Interviewer: The surface this minibinder covers on OBP2, from Mythimna, is mostly helical, with hydrophobic side chains bordered by charged ones.

The target sequence is: MSDFTCIILCALVMSISRVDAGVPLGLGDINAILLDCANKNKVTNDQLRAVVKSQDTTNVNPCFFACLFKKSRFLNGKGDLDVNAGLAYVKQVMPNRPEIAMVENVVKKCESVKNVPVKDGAAGCERAALVVACLVEQKKTLKPK

The 63-residue starting binder is: QREFLLEIILEIMKQAVKDGDKDSFSGRFAYYIFKELAKNNTFTEKEKKYEKEIKRLFKILQQ

Folding the sequences together gives this model.
């Protein structure tokens, strides 16, 4: 199982959490965000099931991942990758979780994606595709056996 | 509908068990998300079936 599916779930959790609101994490709220990003970007539930099972992200509109990354603050409104902003938000939402250290390690290894030229500007879809490809590749290098 | 997220969590955990990796980040994180959802939600009878299977897979991951 690639680390990108866990990062996607983390991004979903972060996109609905409100530190100052104290709103409990609701099953319907997470599903609504997933559905919103999927519908806006023409991604079906069958495509999402296939991504989880195959670990192949190339059949999913990358704007779906951009939508999730923007909601989790890993992408800003200009479409730029901002790892420090995303990590600061994760730490506010899930303080003292050991899982955060692994998220931090993985995303920092992929931070250089911010320097890769892309053509779609504020949409951030090409940047998101590069981030996801890097996250998938990190799983391969961490567990060669 | 609402159970789709539970279905995705279950698939991630099935893959983690299949890989046999005690340090599976994805399996542990999926279970953490599931526990947060269970803490804050009342599950339907259909959703409780996912809960049973998710808990069973987590015990296997700890072995």
């Amino acid at each position: 199982m690639s680390d990108f599916t866990c990062i996607i779930l983390c991004a979903l959790v972060m996109s609905i959490s409100r530190v100052d609101a104290g709103v409990p994490l609701g099953l319907g709220d997470i599903n609504a965000i997933l559905l919103d990003c999927a519908n806006k970007n023409k991604v079906t539930n069958d495509q999402l099931r296939a991504v989880v099972k195959s670990q192949d992200t190339t059949n999913v509109n990358p704007c779906f991942f951009a939508c999730l990354f923007k909601k989790s603050r890993f992408l800003n409104g200009k479409g730029d990758l901002d790892v420090n902003a995303g990590l600061a938000y994760v730490k506010q939402v899930m303080p003292n979780r050991p899982e955060i250290a692994m998220v931090e390690n993985v995303v920092k290894k992929c931070e250089s994606v911010k320097n890769v030229p892309v053509k779609d500007g504020a949409a951030g879809c090409e940047r998101a595709a590069l981030v996801v490809a890097c996250l998938v590749e990190q799983k391969k290098t961490l567990k060669p056996k | 509908q609402r159970e789709f997220l539970l279905e995705i969590i279950l698939e991630i955990m099935k893959q983690a068990v299949k890989d046999g990796d005690k340090d599976s980040f994805s399996g542990r994180f999926a279970y953490y998300i599931f526990k947060e959802l269970a803490k804050n939600n009342t599950f339907t009878e259909k959703e409780k079936k996912y809960e049973k299977e998710i808990k069973r897979l987590f015990k296997i991951l700890q072995q």

How do they meet?

Designer: The binder's first helix lies against target Leu27, Ile30, Arg49 and Val52, while its second covers target Cys6, Leu9, Met94 and Glu99. All structures and changes in binding here are computed predictions, not laboratory measurements.

Interviewer: What happens with F25P and N40Q?

Designer: The mutant ties with the start in silico. Proline keeps target Met102 but loses the ring's contacts with Cys6 and Glu99, while binder Gln40 leaves target Pro24 for Leu27 and a hydrogen bond to the Gly28 backbone. Neither edit is kept.

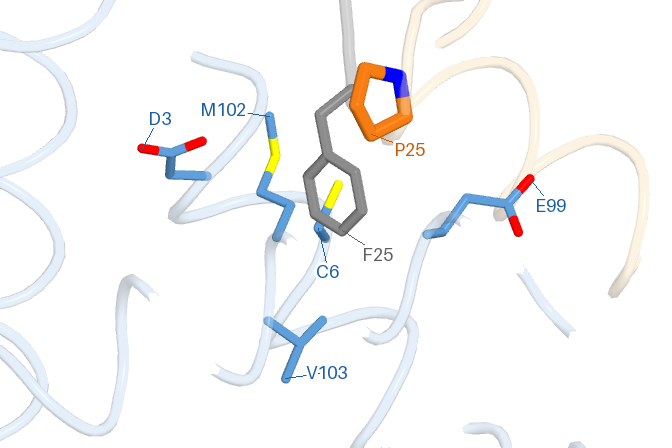
F25P near target Cys6, Glu99 and Met102, with the old side chain gray, the new orange and target residues blue. Each close-up shows one of several predicted models, with close polar atoms joined by dashes; the text follows the consensus of the predictions, so the two can differ.

Interviewer: And R2M with F29N?

Designer: This underperforms the start, with no reliably predicted placement. Binder Arg2 originally touches target Leu27 and Gly28, and binder Phe29 covers target Cys6, Cys10, Met94 and Glu99. Polar asparagine may suit that largely greasy patch poorly.

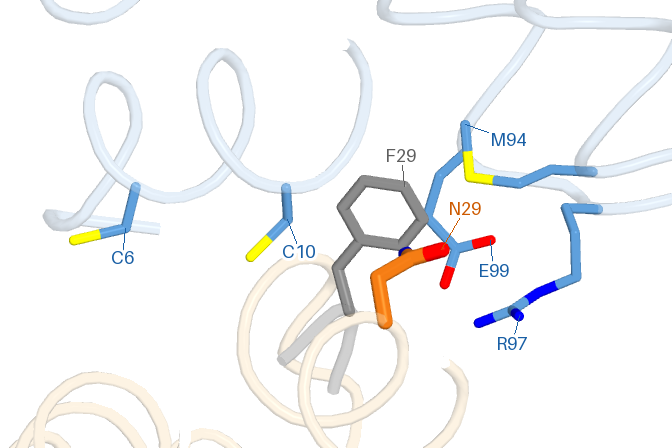
F29N beside target Cys6, Cys10 and Met94.

Interviewer: What about R2Y, L5M and D19S?

Designer: They make no real difference in silico and are dropped. The binder shifts, its Tyr2 and Met5 meeting target Asn31 instead of Leu27, and its Ser19 lacks aspartate's hydrogen bond to the target's Met1 backbone.

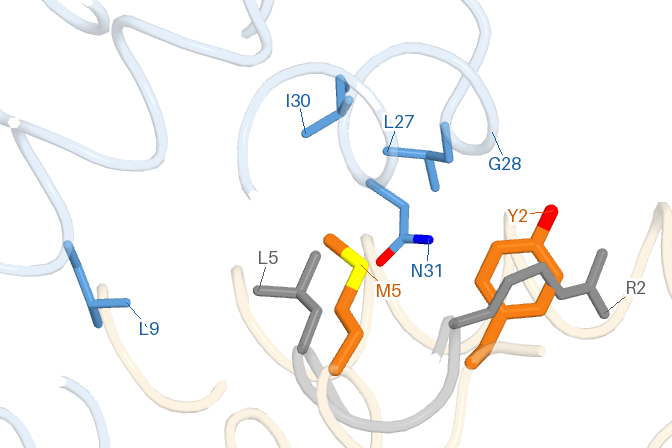
L5M and R2Y near target Leu27, Ile30 and Asn31.

Interviewer: How do Q15N, F34L and L37A fare?

Designer: They match the start, which remains the running best. Binder Asn15 trades target Met1 for a hydrogen bond to the Val52 backbone. The small Ala37 keeps only target Leu27, and binder position 34 makes no lasting contact either way.

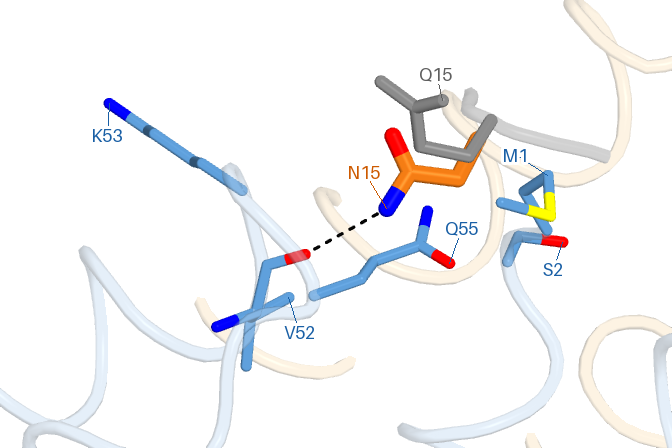
Q15N with target Met1, Val52 and Lys53.

Interviewer: And I8R with F29Y?

Designer: That mutant underperforms badly in silico and cannot be placed with confidence. It puts a charge where isoleucine meets target Val52, and a hydroxyl by target Cys6 and Cys10. Either could be costly to bury.

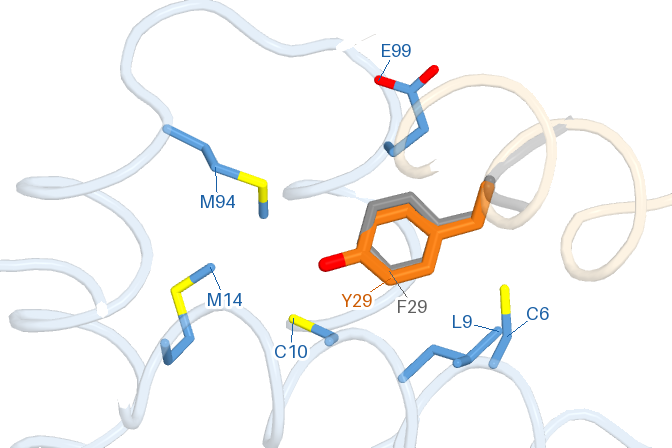
F29Y laid onto the earlier pose, near target Cys6, Cys10 and Met94.

Interviewer: What does E11I do alongside F25P?

Designer: The pair outperforms the start in silico and becomes the running best. Binder Ile11 keeps glutamate's contacts with target Val52 and Lys53 and adds Arg49, while proline again keeps only target Met102. Isoleucine plausibly suits valine and the carbon stems of those basic residues, though it is never tried alone.

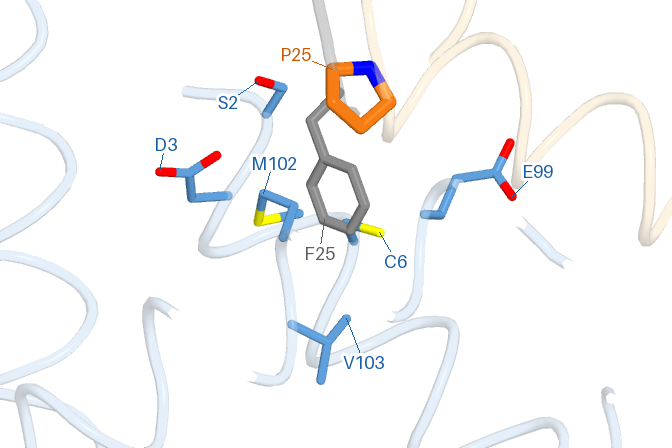
F25P beside target Cys6, Glu99 and Met102.

Interviewer: From there, E7H and I33S?

Designer: They underperform by a wide margin, leaving no dependable pose. Binder Glu7's salt bridge to target Arg49 and binder Ile33's hydrophobic fit against target Leu9 and Val13 are removed together, so either loss may be responsible.

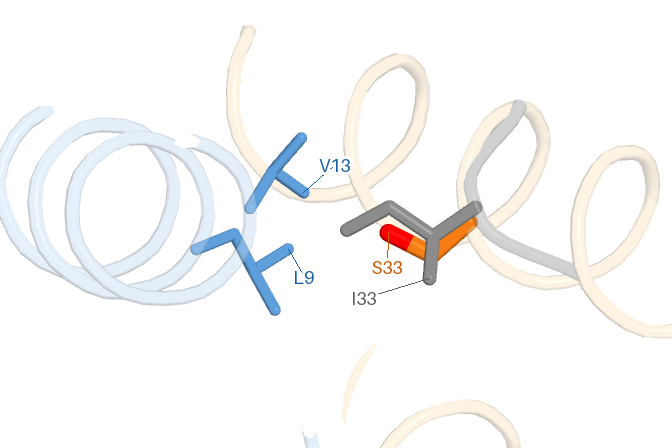
I33S laid onto the earlier pose, by target Leu9 and Val13.

Interviewer: And E7L with I11L?

Designer: In silico, this underperforms the running best. Binder Leu7 touches target Leu48, Arg49 and Val52 but cannot form the salt bridge. The binder shifts, and its Leu11 leaves target Arg49 and Lys53 for the target's Ile8 and Val51.

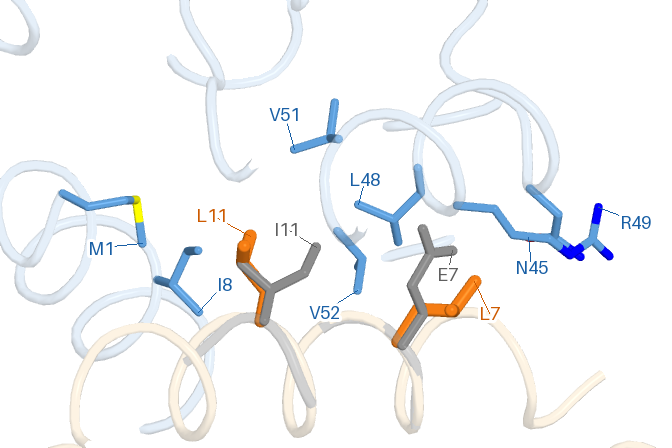
I11L and E7L near target Leu48, Arg49 and Val52, with the old binder laid onto the new pose.

Interviewer: What comes of I11V and S24I?

Designer: The mutant underperforms. In a shifted pose, binder Ile24 reaches target Met1 and Asp3, where serine only grazes Ser2. The shorter Val11 loses target Arg49 and Lys53, which may outweigh that gain.

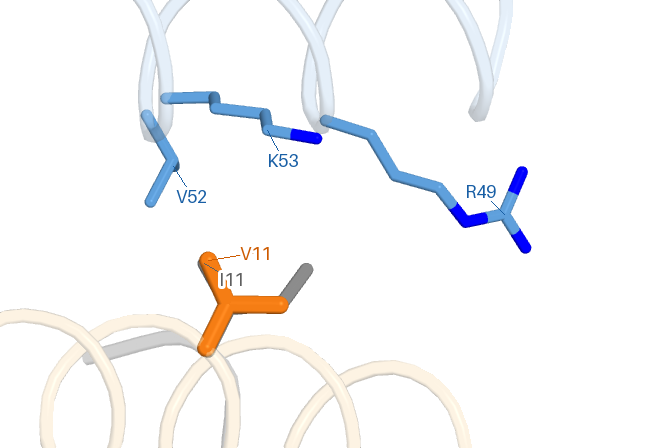
I11V facing target Arg49, Val52 and Lys53.

Interviewer: How about I12V, A30S and Y32F?

Designer: They come out level and are not kept. Binder Val12 loses target Leu9, binder Phe32 loses target Met94, and position 30 still only brushes target Leu9. Some trimming here seems tolerated.

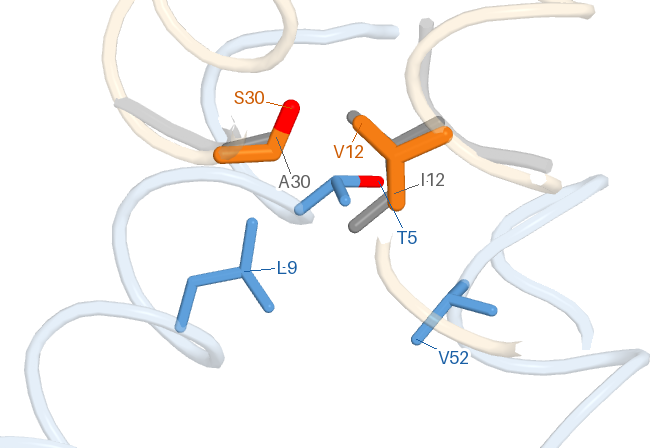
I12V and A30S near target Thr5, Leu9 and Val52.

Interviewer: And R2N with I8L?

Designer: This outperforms the running best in silico, and both edits carry forward. Binder Leu8 rests against target Arg49, where isoleucine meets Val52, while position 2 stays peripheral. Leucine's different branching may fit better, but the edits are not separated.

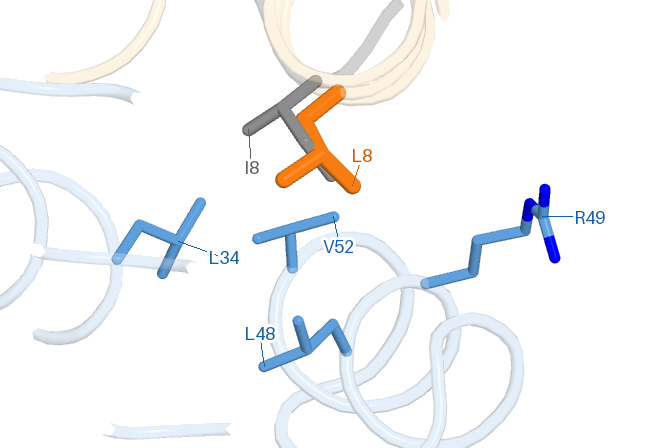
I8L among target Leu48, Arg49 and Val52.

Interviewer: What about F4Q and E7W?

Designer: They underperform heavily. Binder Phe4's packing against target Asn45, Leu48 and Arg49 gives way to a hydrogen bond to Asn45. Tryptophan covers those same residues but forfeits the salt bridge, so moving the aromatic ring apparently does not compensate.

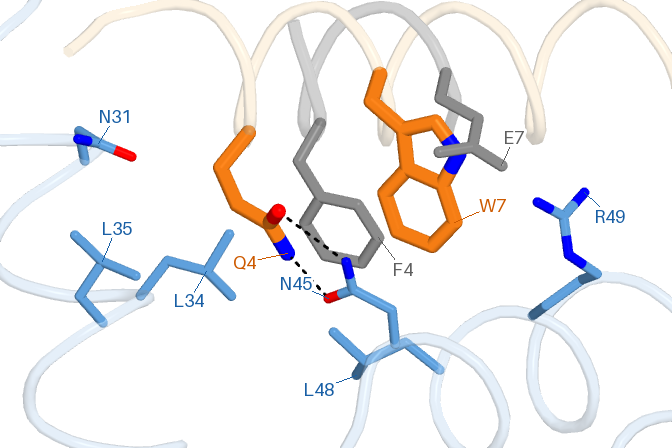
F4Q and E7W by target Asn45, Leu48 and Arg49.

Interviewer: And I11R with I12M?

Designer: The mutant underperforms severely in silico, and its placement is uncertain. Arginine may be repelled by target Arg49 and Lys53, while methionine could disturb isoleucine's fit against target Thr5, Leu9 and Val52.

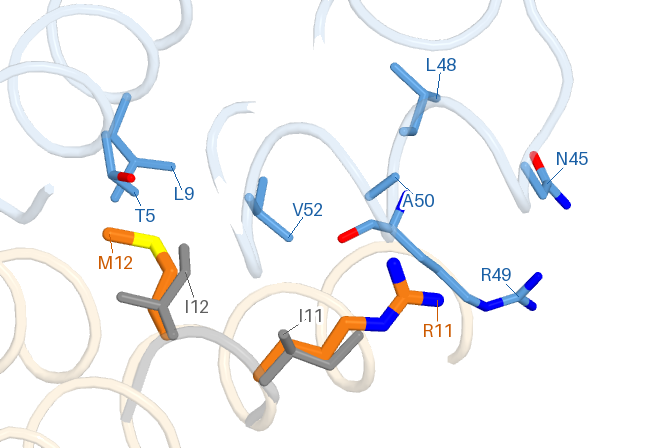
I11R and I12M laid onto the earlier pose, near target Leu9, Arg49 and Val52.

Interviewer: How do Q1M and E36Q do?

Designer: They underperform the running best. Binder position 1 keeps its backbone hydrogen bond to target Asn31, and position 36 goes from no stable contact to grazing target Leu25. The contacts do not explain the decline.

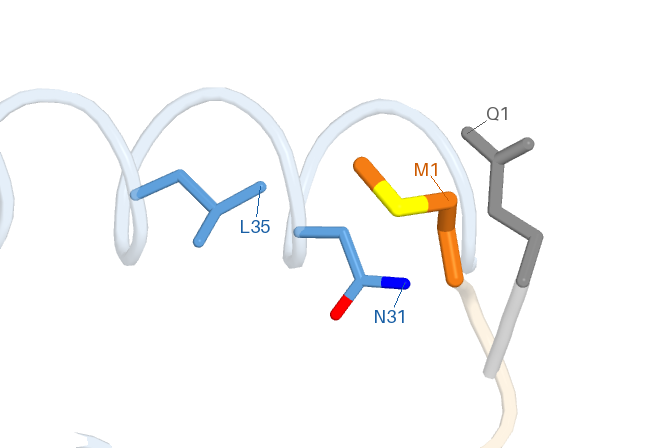
Q1M near target Asn31 and Leu35.

Interviewer: And Q1S with R28N?

Designer: This pair outperforms in silico and joins the running best. Serine retains the backbone bond to target Asn31, while binder Asn28 gives up arginine's salt bridge to target Glu99. Nothing in those contacts accounts for the gain.

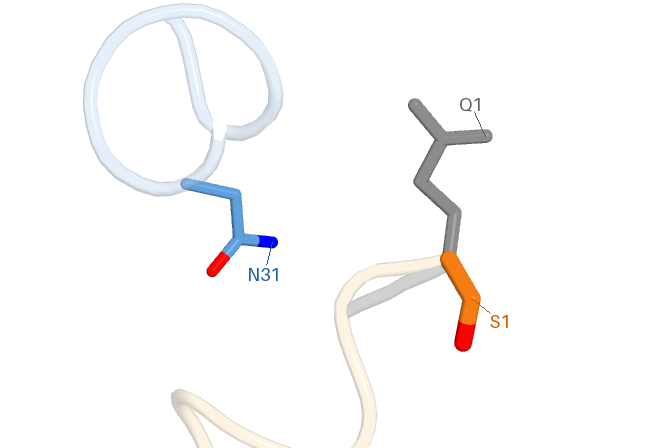
Q1S beside target Asn31.

Interviewer: What happens with Q15R and F29T?

Designer: The result is a tie, so the running best stands. Binder Thr29 keeps only target Leu9 from phenylalanine's broad footprint, and position 15 still only skims the target. The ring appears dispensable.

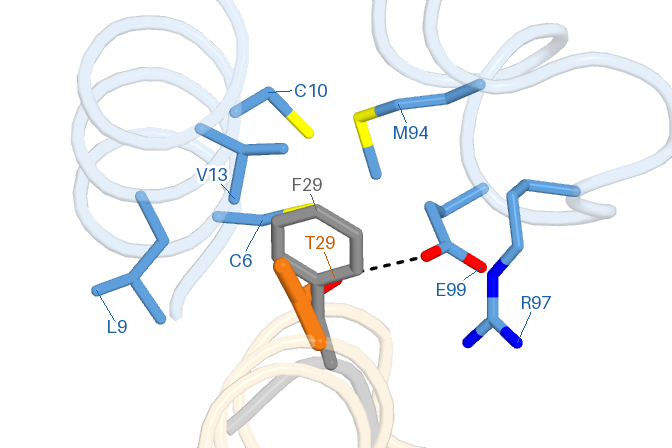
F29T near target Cys6, Leu9 and Met94.

Interviewer: And S26G with F29V?

Designer: They perform about the same in silico and are set aside. Binder Val29 holds target Leu9, Cys10, Met94 and Glu99 but loses Cys6 and Val13. Glycine gives up serine's packing against target Thr5.

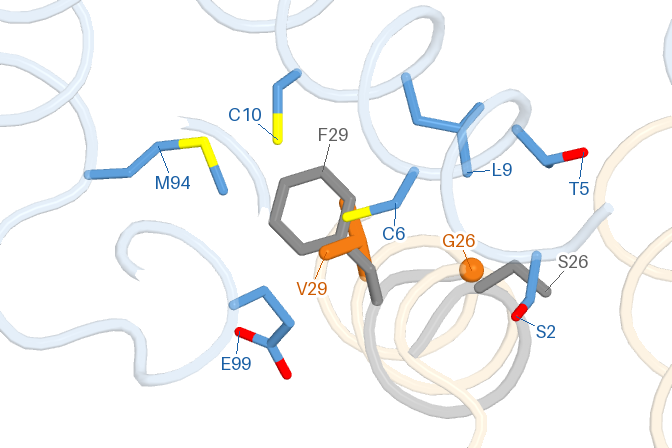
F29V and S26G by target Thr5, Leu9 and Cys10.

Interviewer: What about Q15N, F29I and Q62K?

Designer: Together they outperform the running best in silico and are kept. Binder Asn15 hydrogen-bonds to the backbone of target Val52 and Lys53, where glutamine hardly makes contact. Binder Ile29 retains target Cys6, Leu9, Cys10 and Glu99, and its neighbor Asn28 gains a hydrogen bond to that glutamate. Position 62 stays off the interface. The new bonds may help, though no single edit can take credit.

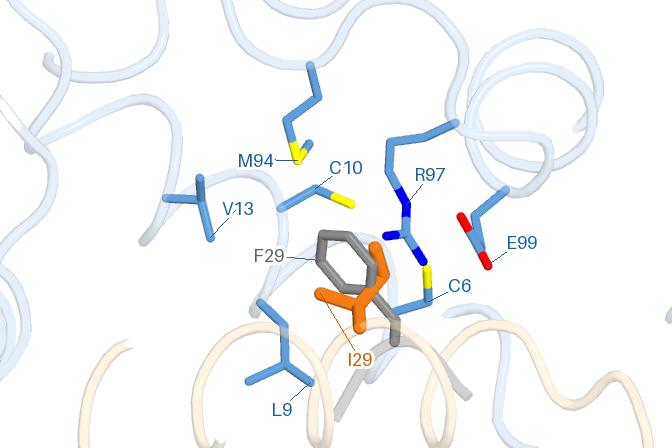
F29I among target Cys6, Leu9, Cys10 and Glu99.

Interviewer: Which design is best overall?

Designer: That one, which far outperforms the start in silico and has a confidently predicted interface. It carries Q1S, R2N, I8L, E11I, Q15N, F25P, R28N, F29I and Q62K.

Its sequence is: SNEFLLELILIIMKNAVKDGDKDSPSGNIAYYIFKELAKNNTFTEKEKKYEKEIKRLFKILKQ

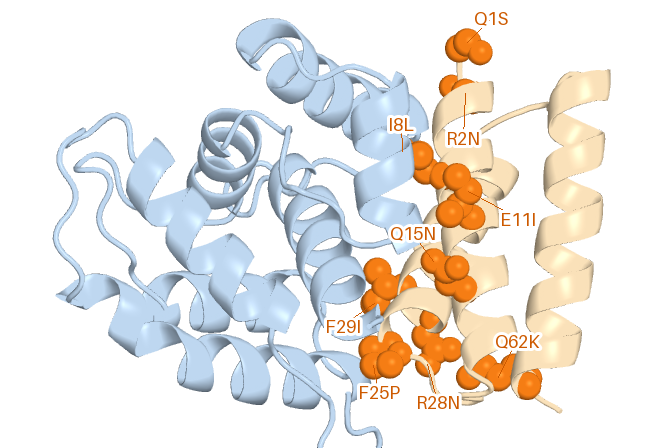
The final complex, with the target pale blue, the binder pale orange and side chains that differ from the start as orange spheres.

Interviewer: So what does this target want from a binder?

Designer: Around target Leu48, Arg49, Val52 and Lys53, the predictions favor hydrophobic binder residues, namely Phe4, Leu8, Ile11 and Ile12, with Glu7 supplying a salt bridge and Asn15 reaching the target's backbone. Over target Cys6, Leu9, Cys10 and Val13, they favor the binder's branched Ile29 and Ile33, with a polar Asn28 beside target Glu99.

Because the edits come in groups, the cautions are inferences. The predictions favor avoiding arginine at binder positions 8 and 11, polar replacements at 4 and 33, and loss of the acid at 7. Position 29 accepts phenylalanine or the compact threonine, valine and isoleucine, whereas mutants with asparagine or tyrosine there underperform.